The target is the growth inhibitor PemK, from Pseudomonadota.

Target sequence: MNAVLRRGDIVLVALPGDFGKPRPALVIQADAFLANAPSVTMALITTTQSEARLFRVEVSPTAENGLRAPSFVMCDKVVSHLPDRVRARIGALDPEQVTRVDEGLRIWLGLI

Starting nanobody, numbered sequentially along the chain: EVQLVESGGGLVQAGGSLRLSCVASGITVSDADLAWYRQPPGNERDWVATIIDDITYYADSVKGRFTVSRDNAKNTLYLQMNSLEPEDTATYYCWDFDRKIWGQGTLVTVSS

Here is the predicted structure of the unmutated complex.
């Protein structure tokens, strides 16, 4: 991955379990720790509907975020993987929605 | 019955080119989410390239040198490999993400 990743970028990540299809994910690792990092920390994104709105943030598809369908950022599905598992950067989430994800992460992780 | 059959491998000098083919039966290539992987001698299978929803993605090590394409009339996925390096030496496999089916592989040897 030659592009510099930033917090709030939306990427396609290949999860462990060998050869699974890459899935969208939101980079939630601070920018200061992304250069030459041993891992990338992300919240997975799903198109599955959810009523858990405190920690699953609804995101509509836009040209800027690169999503193709209404989706949810899952603050309860935090993963960290080697940078080479990140297959592509497909866009970025707008700052207002990153703030909503921050709130969801604080709730999920008990950091209020 | 779904089958993937790779061909086109061989011995080539560094700087050379090869085109690999993956002929599918039992599925329609244009409707499938497919990838190329490679296994260097004595190593794990490494991701090379993916085509999902007509969008292609490449590993950083091959970006700019390798190109994925499809010929729907021949039900075939291609990997065009240019500017080959000795580090590209591997058995190359076609993979169907959803059906979890590999081809038998085709050996590429790049001599210095």
């Amino acid at each position: 991955m030659n592009a510099v990743l930033r917090r709030g970028d939306i990427v396609l990540v290949a999860l462990p379990g060998d050869f699974g299809k890459p899935r969208p994910a939101l980079v939630i690792q601070a920018d200061a720790f992304l250069a030459n990092a041993p891992s990338v920390t992300m919240a997975l994104i799903t198109t599955t509907q959810s009523e858990a709105r405190l920690f699953r943030v609804e995101v509509s598809p836009t040209a800027e975020n690169g999503l193709r369908a209404p989706s949810f950022v899952m603050c309860d599905k935090v993963v960290s993987h080697l940078p080479d598992r990140v297959r592509a950067r497909i866009g970025a989430l707008d700052p207002e929605q990153v703030t909503r994800v921050d709130e969801g992460l604080r709730i999920w992780l008990g950091l209020i | 019955e779904v089958q993937l059959v790779e061909s086109g491998g061989g011995l080539v000098q560094a700087g050379g080119s090869l085109r690999l083919s993956c002929v599918a039966s039992g599925i329609t290539v244009s409707d499938a989410d497919l990838a190329w992987y490679r296994q260097p001698p004595g190593n794990e299978r490494d991701w090379v390239a993916t085509i999902i929803d007509d969008i292609t993605y490449y590993a950083d090590s091959v970006k700019g040198r390798f190109t994925v394409s499809r010929d729907n009339a021949k039900n075939t996925l291609y990997l065009q490999m240019n500017s080959l390096e000795p580090e590209d030496t591997a058995t190359y496999y076609c993979w169907d993400f959803d059906r979890k089916i590999w081809g038998q592989g085709t050996l590429v040897t790049v001599s210095s």

Every structure and effect on binding here is a computed prediction, a plausible guess rather than a measurement.

Is tyrosine in place of the binder's Asp33, in CDR1, predicted to improve on the starting design?

Result: No, it is a large step backward. Asp33 lies against the target's Lys21 and forms a salt bridge with it, whereas the variant cannot be placed on PemK with confidence. Losing the charge, adding a bulky ring, or both may be responsible. The starting design remains the parent, meaning the best design so far, from which each new variant is made.

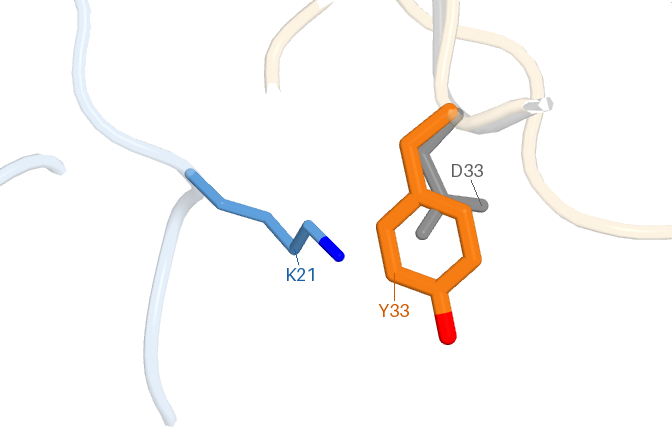
Tyrosine (orange) in place of the binder's Asp33 (gray), with the target's Lys21 in blue. Throughout, dashed lines are the polar contacts of just the one model drawn; the text follows the consensus of the predictions, so the two can differ.

Would a colleague be right to expect weaker binding than the parent's with tryptophan in place of Asp53, in CDR2?

Result: Yes, predicted binding is much weaker. The parent's Asp53 pairs with the positive charge of the target's Arg68, and with tryptophan no reliable pose emerges. A large, neutral ring seems a poor substitute for a small acid here.

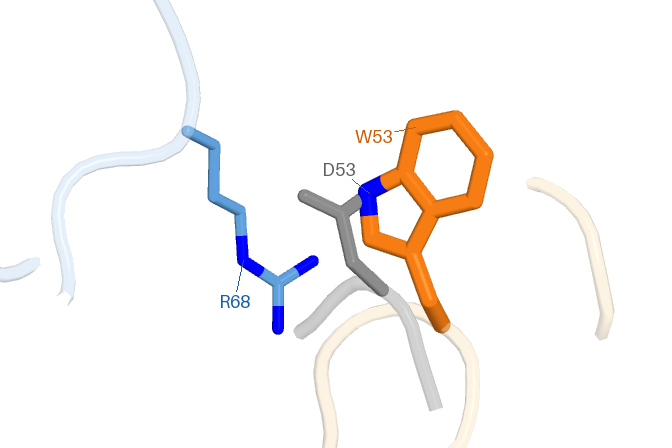
Tryptophan in place of Asp53, with the target's Arg68.

Is predicted binding preserved, improved or reduced with histidine in place of the binder's Tyr57, in CDR2?

Result: Reduced. Tyr57 rests on Leu12 and Ala88, both in strands of the target. Histidine keeps only Leu12, and the binder's framework residue Asp60 also stops packing against the target's Met1. The smaller, more polar ring probably covers this hydrophobic patch less well.

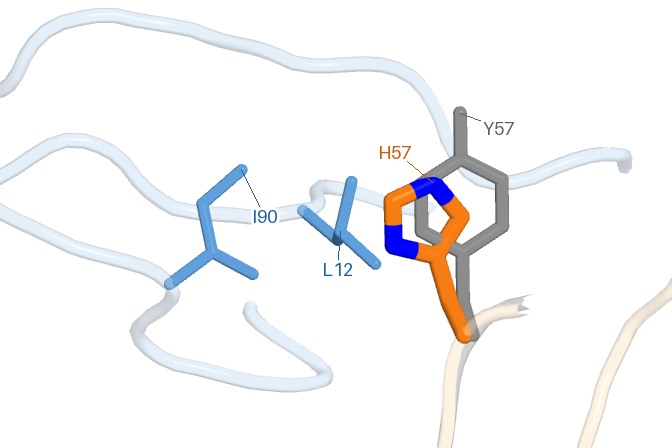
Histidine in place of Tyr57, with the target's Leu12 and Ile90.

What is the predicted consequence of giving the binder asparagine in place of Asp53, aspartate in place of Tyr57 and, in CDR3, tyrosine in place of Asp98?

Result: Greatly reduced binding in the model. In the parent, Asp53 and Asp98 form salt bridges with the target's Arg68 and Lys21, respectively. The variant, which has no dependable pose, removes both acids and puts a charge where Tyr57 covers hydrophobic residues. Any of these could hurt.

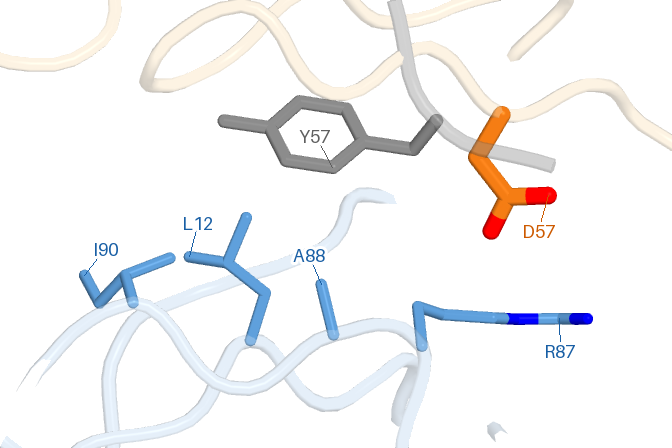
Aspartate in place of Tyr57, with the target's Leu12, Arg87, Ala88 and Ile90.

Is phenylalanine in place of Trp95, in CDR3, expected to be an improvement on the parent?

Result: No, it is a major setback. Trp95 packs against Phe19, in a target loop, and hydrogen-bonds to its backbone. Phenylalanine is still aromatic but lacks the ring NH that donates this bond, which may be why the variant finds no convincing position.

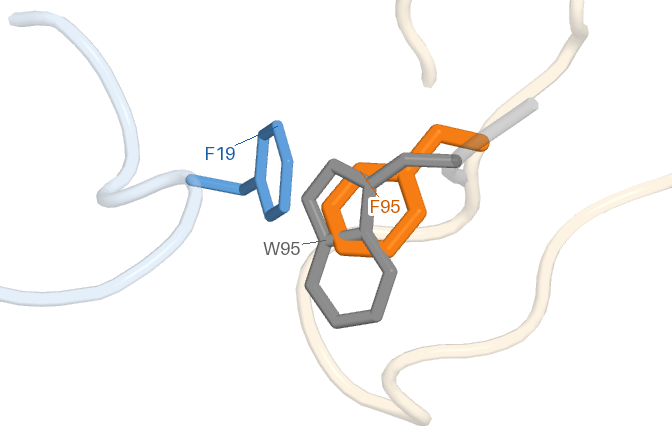
Phenylalanine in place of Trp95, with the target's Phe19.

Is it true that modelled binding weakens with tyrosine in place of each of the binder's Ile52, Phe97 and Asp98?

Result: Yes, by a wide margin. Ile52, in CDR2, touches the target's Lys21, Asp98 pairs with that lysine's charge, and Phe97, in CDR3, lies along the target loop from Phe19 to Pro22. The variant's placement is uncertain. Crowding or the lost salt bridge could explain this, but no single change can be blamed.

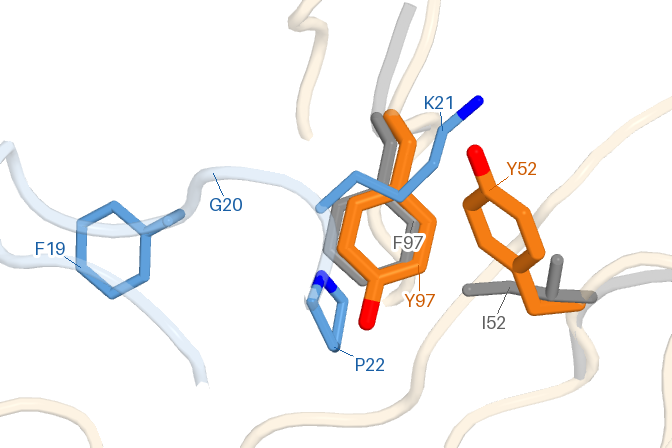
Tyrosines in place of Phe97 and Ile52, with the target's Phe19 through Pro22.

With valine in place of the binder's Trp95, does predicted binding hold, rise or fall?

Result: It falls sharply. Valine offers neither the broad ring nor the hydrogen bond that tryptophan brings to the target's Phe19, and no trustworthy complex results. Since phenylalanine also fares badly, hydrophobicity alone appears insufficient here.

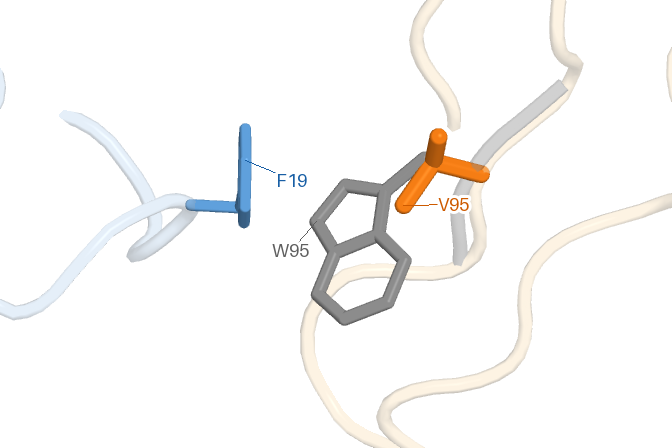
Valine in place of Trp95, with the target's Phe19.

How would you sum up the effect of glycine in place of Asp54, methionine in place of Tyr57 and tyrosine in place of Phe97 in the binder?

Result: Enhanced predicted binding, and this variant becomes the parent. Met57 keeps the contacts with the target's Leu12 and Ala88 and adds Arg87, perhaps because a flexible chain follows the surface better than a ring. Tyr97 covers the same target loop as Phe97, and position 54, in CDR2, has no lasting target contact before or after. The binder's Asp60 loses its packing against the target's Met1. All three changes carry forward, though this variant cannot divide the credit among them.

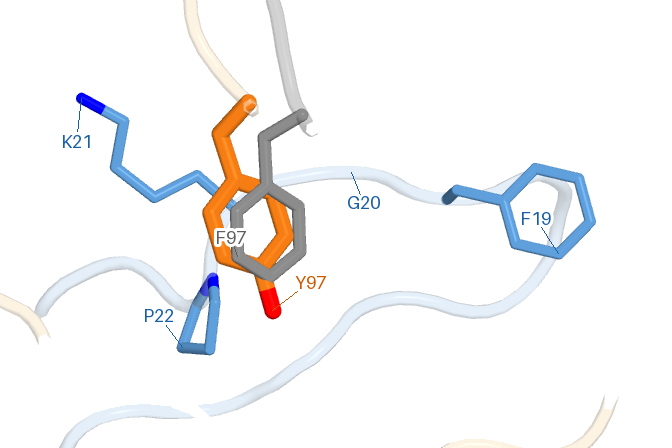
Tyrosine in place of Phe97, with the target's Phe19 through Pro22.

In this new parent, is tyrosine in place of Asp33 predicted to be an improvement?

Result: No, it is again far worse. The change removes an acid paired with the target's Lys21 and leaves the pose unresolved. The same outcome in two backgrounds suggests a consistent preference for aspartate over tyrosine in the model.

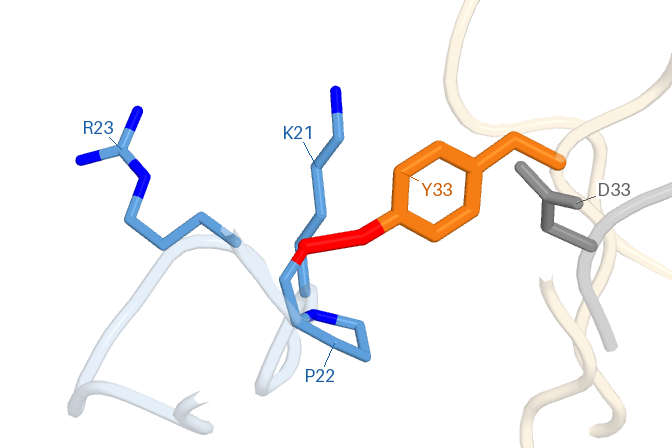
Tyrosine in place of Asp33, with the target's Lys21, Pro22 and Arg23.

Suppose the binder gets phenylalanine in place of Ile52, methionine in place of Asp53 and glutamate in place of Asp98. Would a colleague be right to predict poorer binding?

Result: Yes, much poorer in the model. In this parent, Ile52 sits against the target's Lys21 and Pro22, Asp53 only grazes its Arg68, and Asp98 bridges to its Lys21. The variant gives no reliable contacts to compare. Glutamate keeps the charge, so suspicion leans toward the CDR2 changes, but neither is isolated.

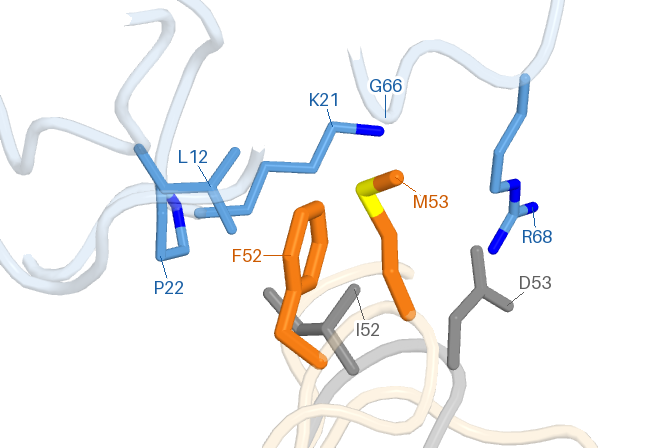
Phenylalanine in place of Ile52 and methionine in place of Asp53, with target residues including Lys21, Pro22 and Arg68.

Is computed binding preserved, improved or reduced with leucine in place of the binder's Ile52?

Result: Improved, and Leu52 joins the parent. Isoleucine touches the target's Lys21 and Pro22, while leucine touches only Lys21, so the contacts do not explain the gain. Moving the side chain's branch farther from the backbone may allow an easier fit.

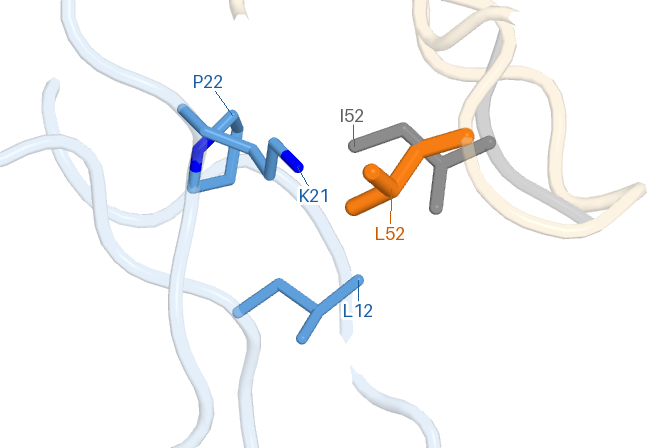
Leucine in place of Ile52, with the target's Leu12, Lys21 and Pro22.

What does tyrosine in place of the binder's Met57, a return to the starting residue, mean for binding?

Result: Reduced predicted binding, so methionine stays. Tyrosine still meets the target's Leu12 and Ala88 but gives up Arg87. This variant isolates one of the three changes adopted together and suggests that methionine helps in its own right, plausibly through that wider contact.

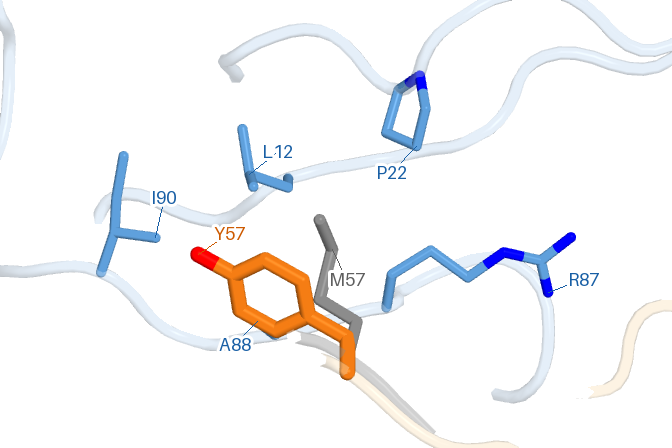
Tyrosine in place of Met57, with target residues including Leu12, Arg87 and Ala88.

Is a variant with aspartate in place of Gly54, aspartate in place of Ile55 and phenylalanine in place of Trp95 predicted to beat the parent?

Result: No, it falls far behind. Ile55, in CDR2, only brushes the target's Leu12, Arg68 and Ile90. Asp55 gains a salt bridge to that arginine, and Asp54 makes a glancing contact with it that glycine lacks. Phe95 still packs against the target's Phe19 but loses the hydrogen bond to its backbone. That change is the likeliest cause, since it is very damaging alone in the starting design, and the new salt bridge does not rescue the variant.

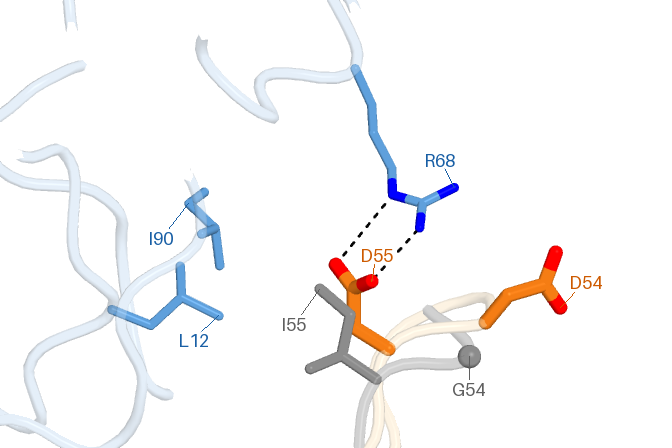
Aspartates in place of Ile55 and Gly54, with the target's Leu12, Arg68 and Ile90.

Is it fair to expect weaker binding than the parent's with aspartate in place of Gly54, methionine in place of Ile55 and isoleucine in place of Tyr97?

Result: Yes, the predicted loss is large. The model cannot settle on a pose. In the parent, Gly54 and Ile55 make little or no target contact, while Tyr97 spans the target's Phe19 through Pro22, so losing its ring is a reasonable suspect.

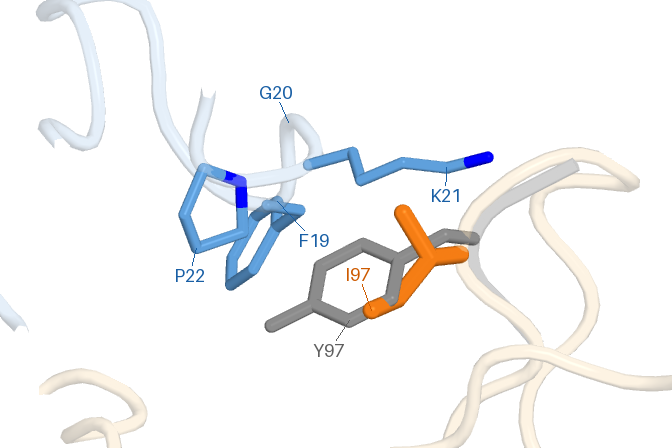
Isoleucine in place of Tyr97, with the target's Phe19 through Pro22.

With only isoleucine in place of the binder's Tyr97, is predicted binding maintained, strengthened or weakened?

Result: Greatly weakened. This change alone is enough to leave the binder without a credible pose. Both phenylalanine and tyrosine lie along the target's Phe19, Gly20, Lys21 and Pro22, and a shorter, branched side chain probably cannot replace their flat surface.

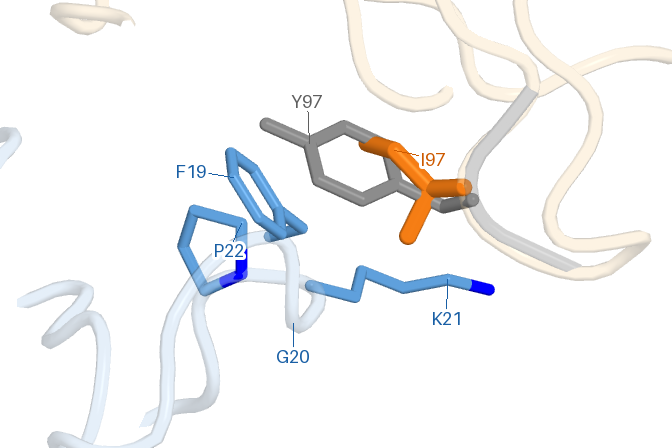
Isoleucine in place of Tyr97, with the target's Phe19, Gly20, Lys21 and Pro22.

What is the overall effect of tyrosine in place of Asp33, valine in place of Met57 and leucine in place of Trp95 in the binder?

Result: A steep drop in predicted binding, with no clear placement on the target. The variant gives up an acid paired with the target's Lys21, the long chain that reaches its Leu12, Arg87 and Ala88, and the ring that hydrogen-bonds to the backbone of its Phe19. Tyr33 is very damaging alone, so this says little about valine or leucine individually.

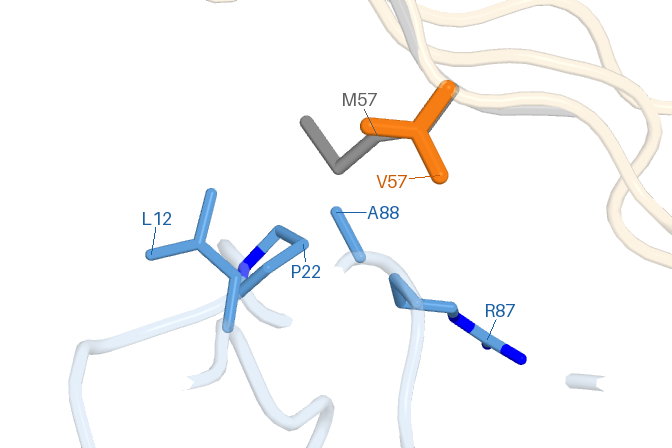
Valine in place of Met57, with the target's Leu12, Pro22, Arg87 and Ala88.

Is a binder with arginine in place of Asp53, serine in place of Tyr97 and alanine in place of Asp98 predicted to improve on the parent?

Result: No, it is a long step backward. The parent's Asp53 now makes a backbone hydrogen bond to the target's Arg68, which an arginine might repel. Serine removes the ring lying on the target loop, and alanine removes a salt bridge to the target's Lys21. With three changes and no secure pose, their shares of the loss are unknown.

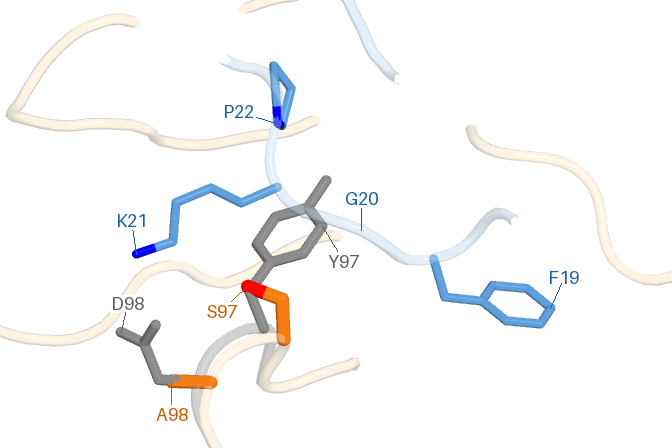
Serine in place of Tyr97 and alanine in place of Asp98, with the target's Phe19 through Pro22.

Is it true that glutamate in place of the binder's Asp98, on its own, weakens modelled binding?

Result: No, predicted binding is comparable, and the parent keeps aspartate. Both acids form a salt bridge with the target's Lys21, so this position seems to tolerate a slightly longer side chain of the same charge.

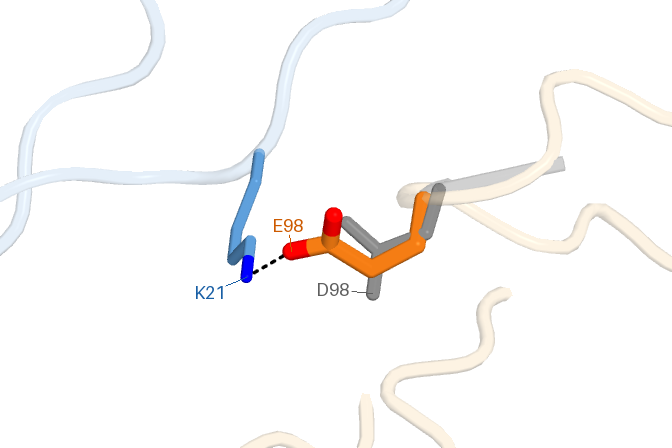
Glutamate in place of Asp98, with the target's Lys21.

The best design overall has leucine in place of Ile52, glycine in place of Asp54, methionine in place of Tyr57 and tyrosine in place of Phe97. It is predicted to be far better than the starting nanobody, though its interface is modelled with only moderate confidence.

Final nanobody: EVQLVESGGGLVQAGGSLRLSCVASGITVSDADLAWYRQPPGNERDWVATILDGITMYADSVKGRFTVSRDNAKNTLYLQMNSLEPEDTATYYCWDYDRKIWGQGTLVTVSS

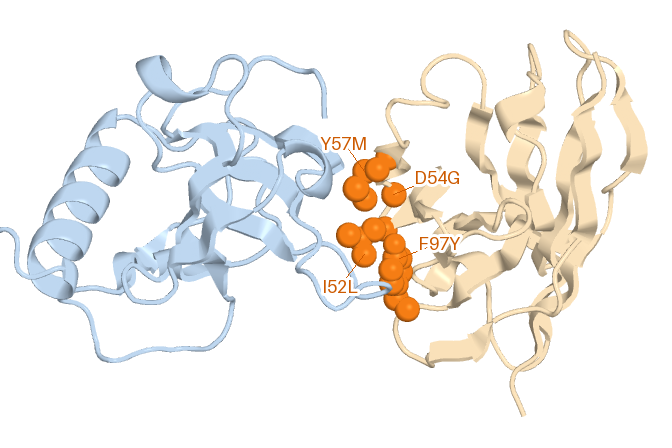
The final complex, with PemK in pale blue, the binder in pale orange and the side chains that differ from the start as orange spheres.

The predictions favor a binder that wraps around PemK's loop from Phe19 to Pro22. At binder position 95 they favor tryptophan, which both packs against the target's Phe19 and hydrogen-bonds to its backbone, while the framework's Tyr37, Arg45 and Trp102 gather around the same residue. At position 97 they favor an aromatic ring, tyrosine or phenylalanine, laid along the loop. The target's Lys21 is best met by aspartate at 33, either acid at 98, and leucine rather than isoleucine at 52.

Beside that loop, the model prefers methionine at binder position 57, over tyrosine or histidine, to cover the target's Leu12, Arg87 and Ala88. It also favors keeping Asp53 near the target's Arg68. The framework's Trp47 and Asp60 touch the target's Arg87 and Met1, respectively, but are never varied, and the binder's Gly54 has no demonstrated benefit of its own.

The predictions argue against bulky rings in place of the binder's acids at 33 and 53, smaller hydrophobic side chains at 95, and loss of the ring at 97. The gains that can be traced to a single change both come from adjusting hydrophobic shape in CDR2 while the grip on the target loop stays intact.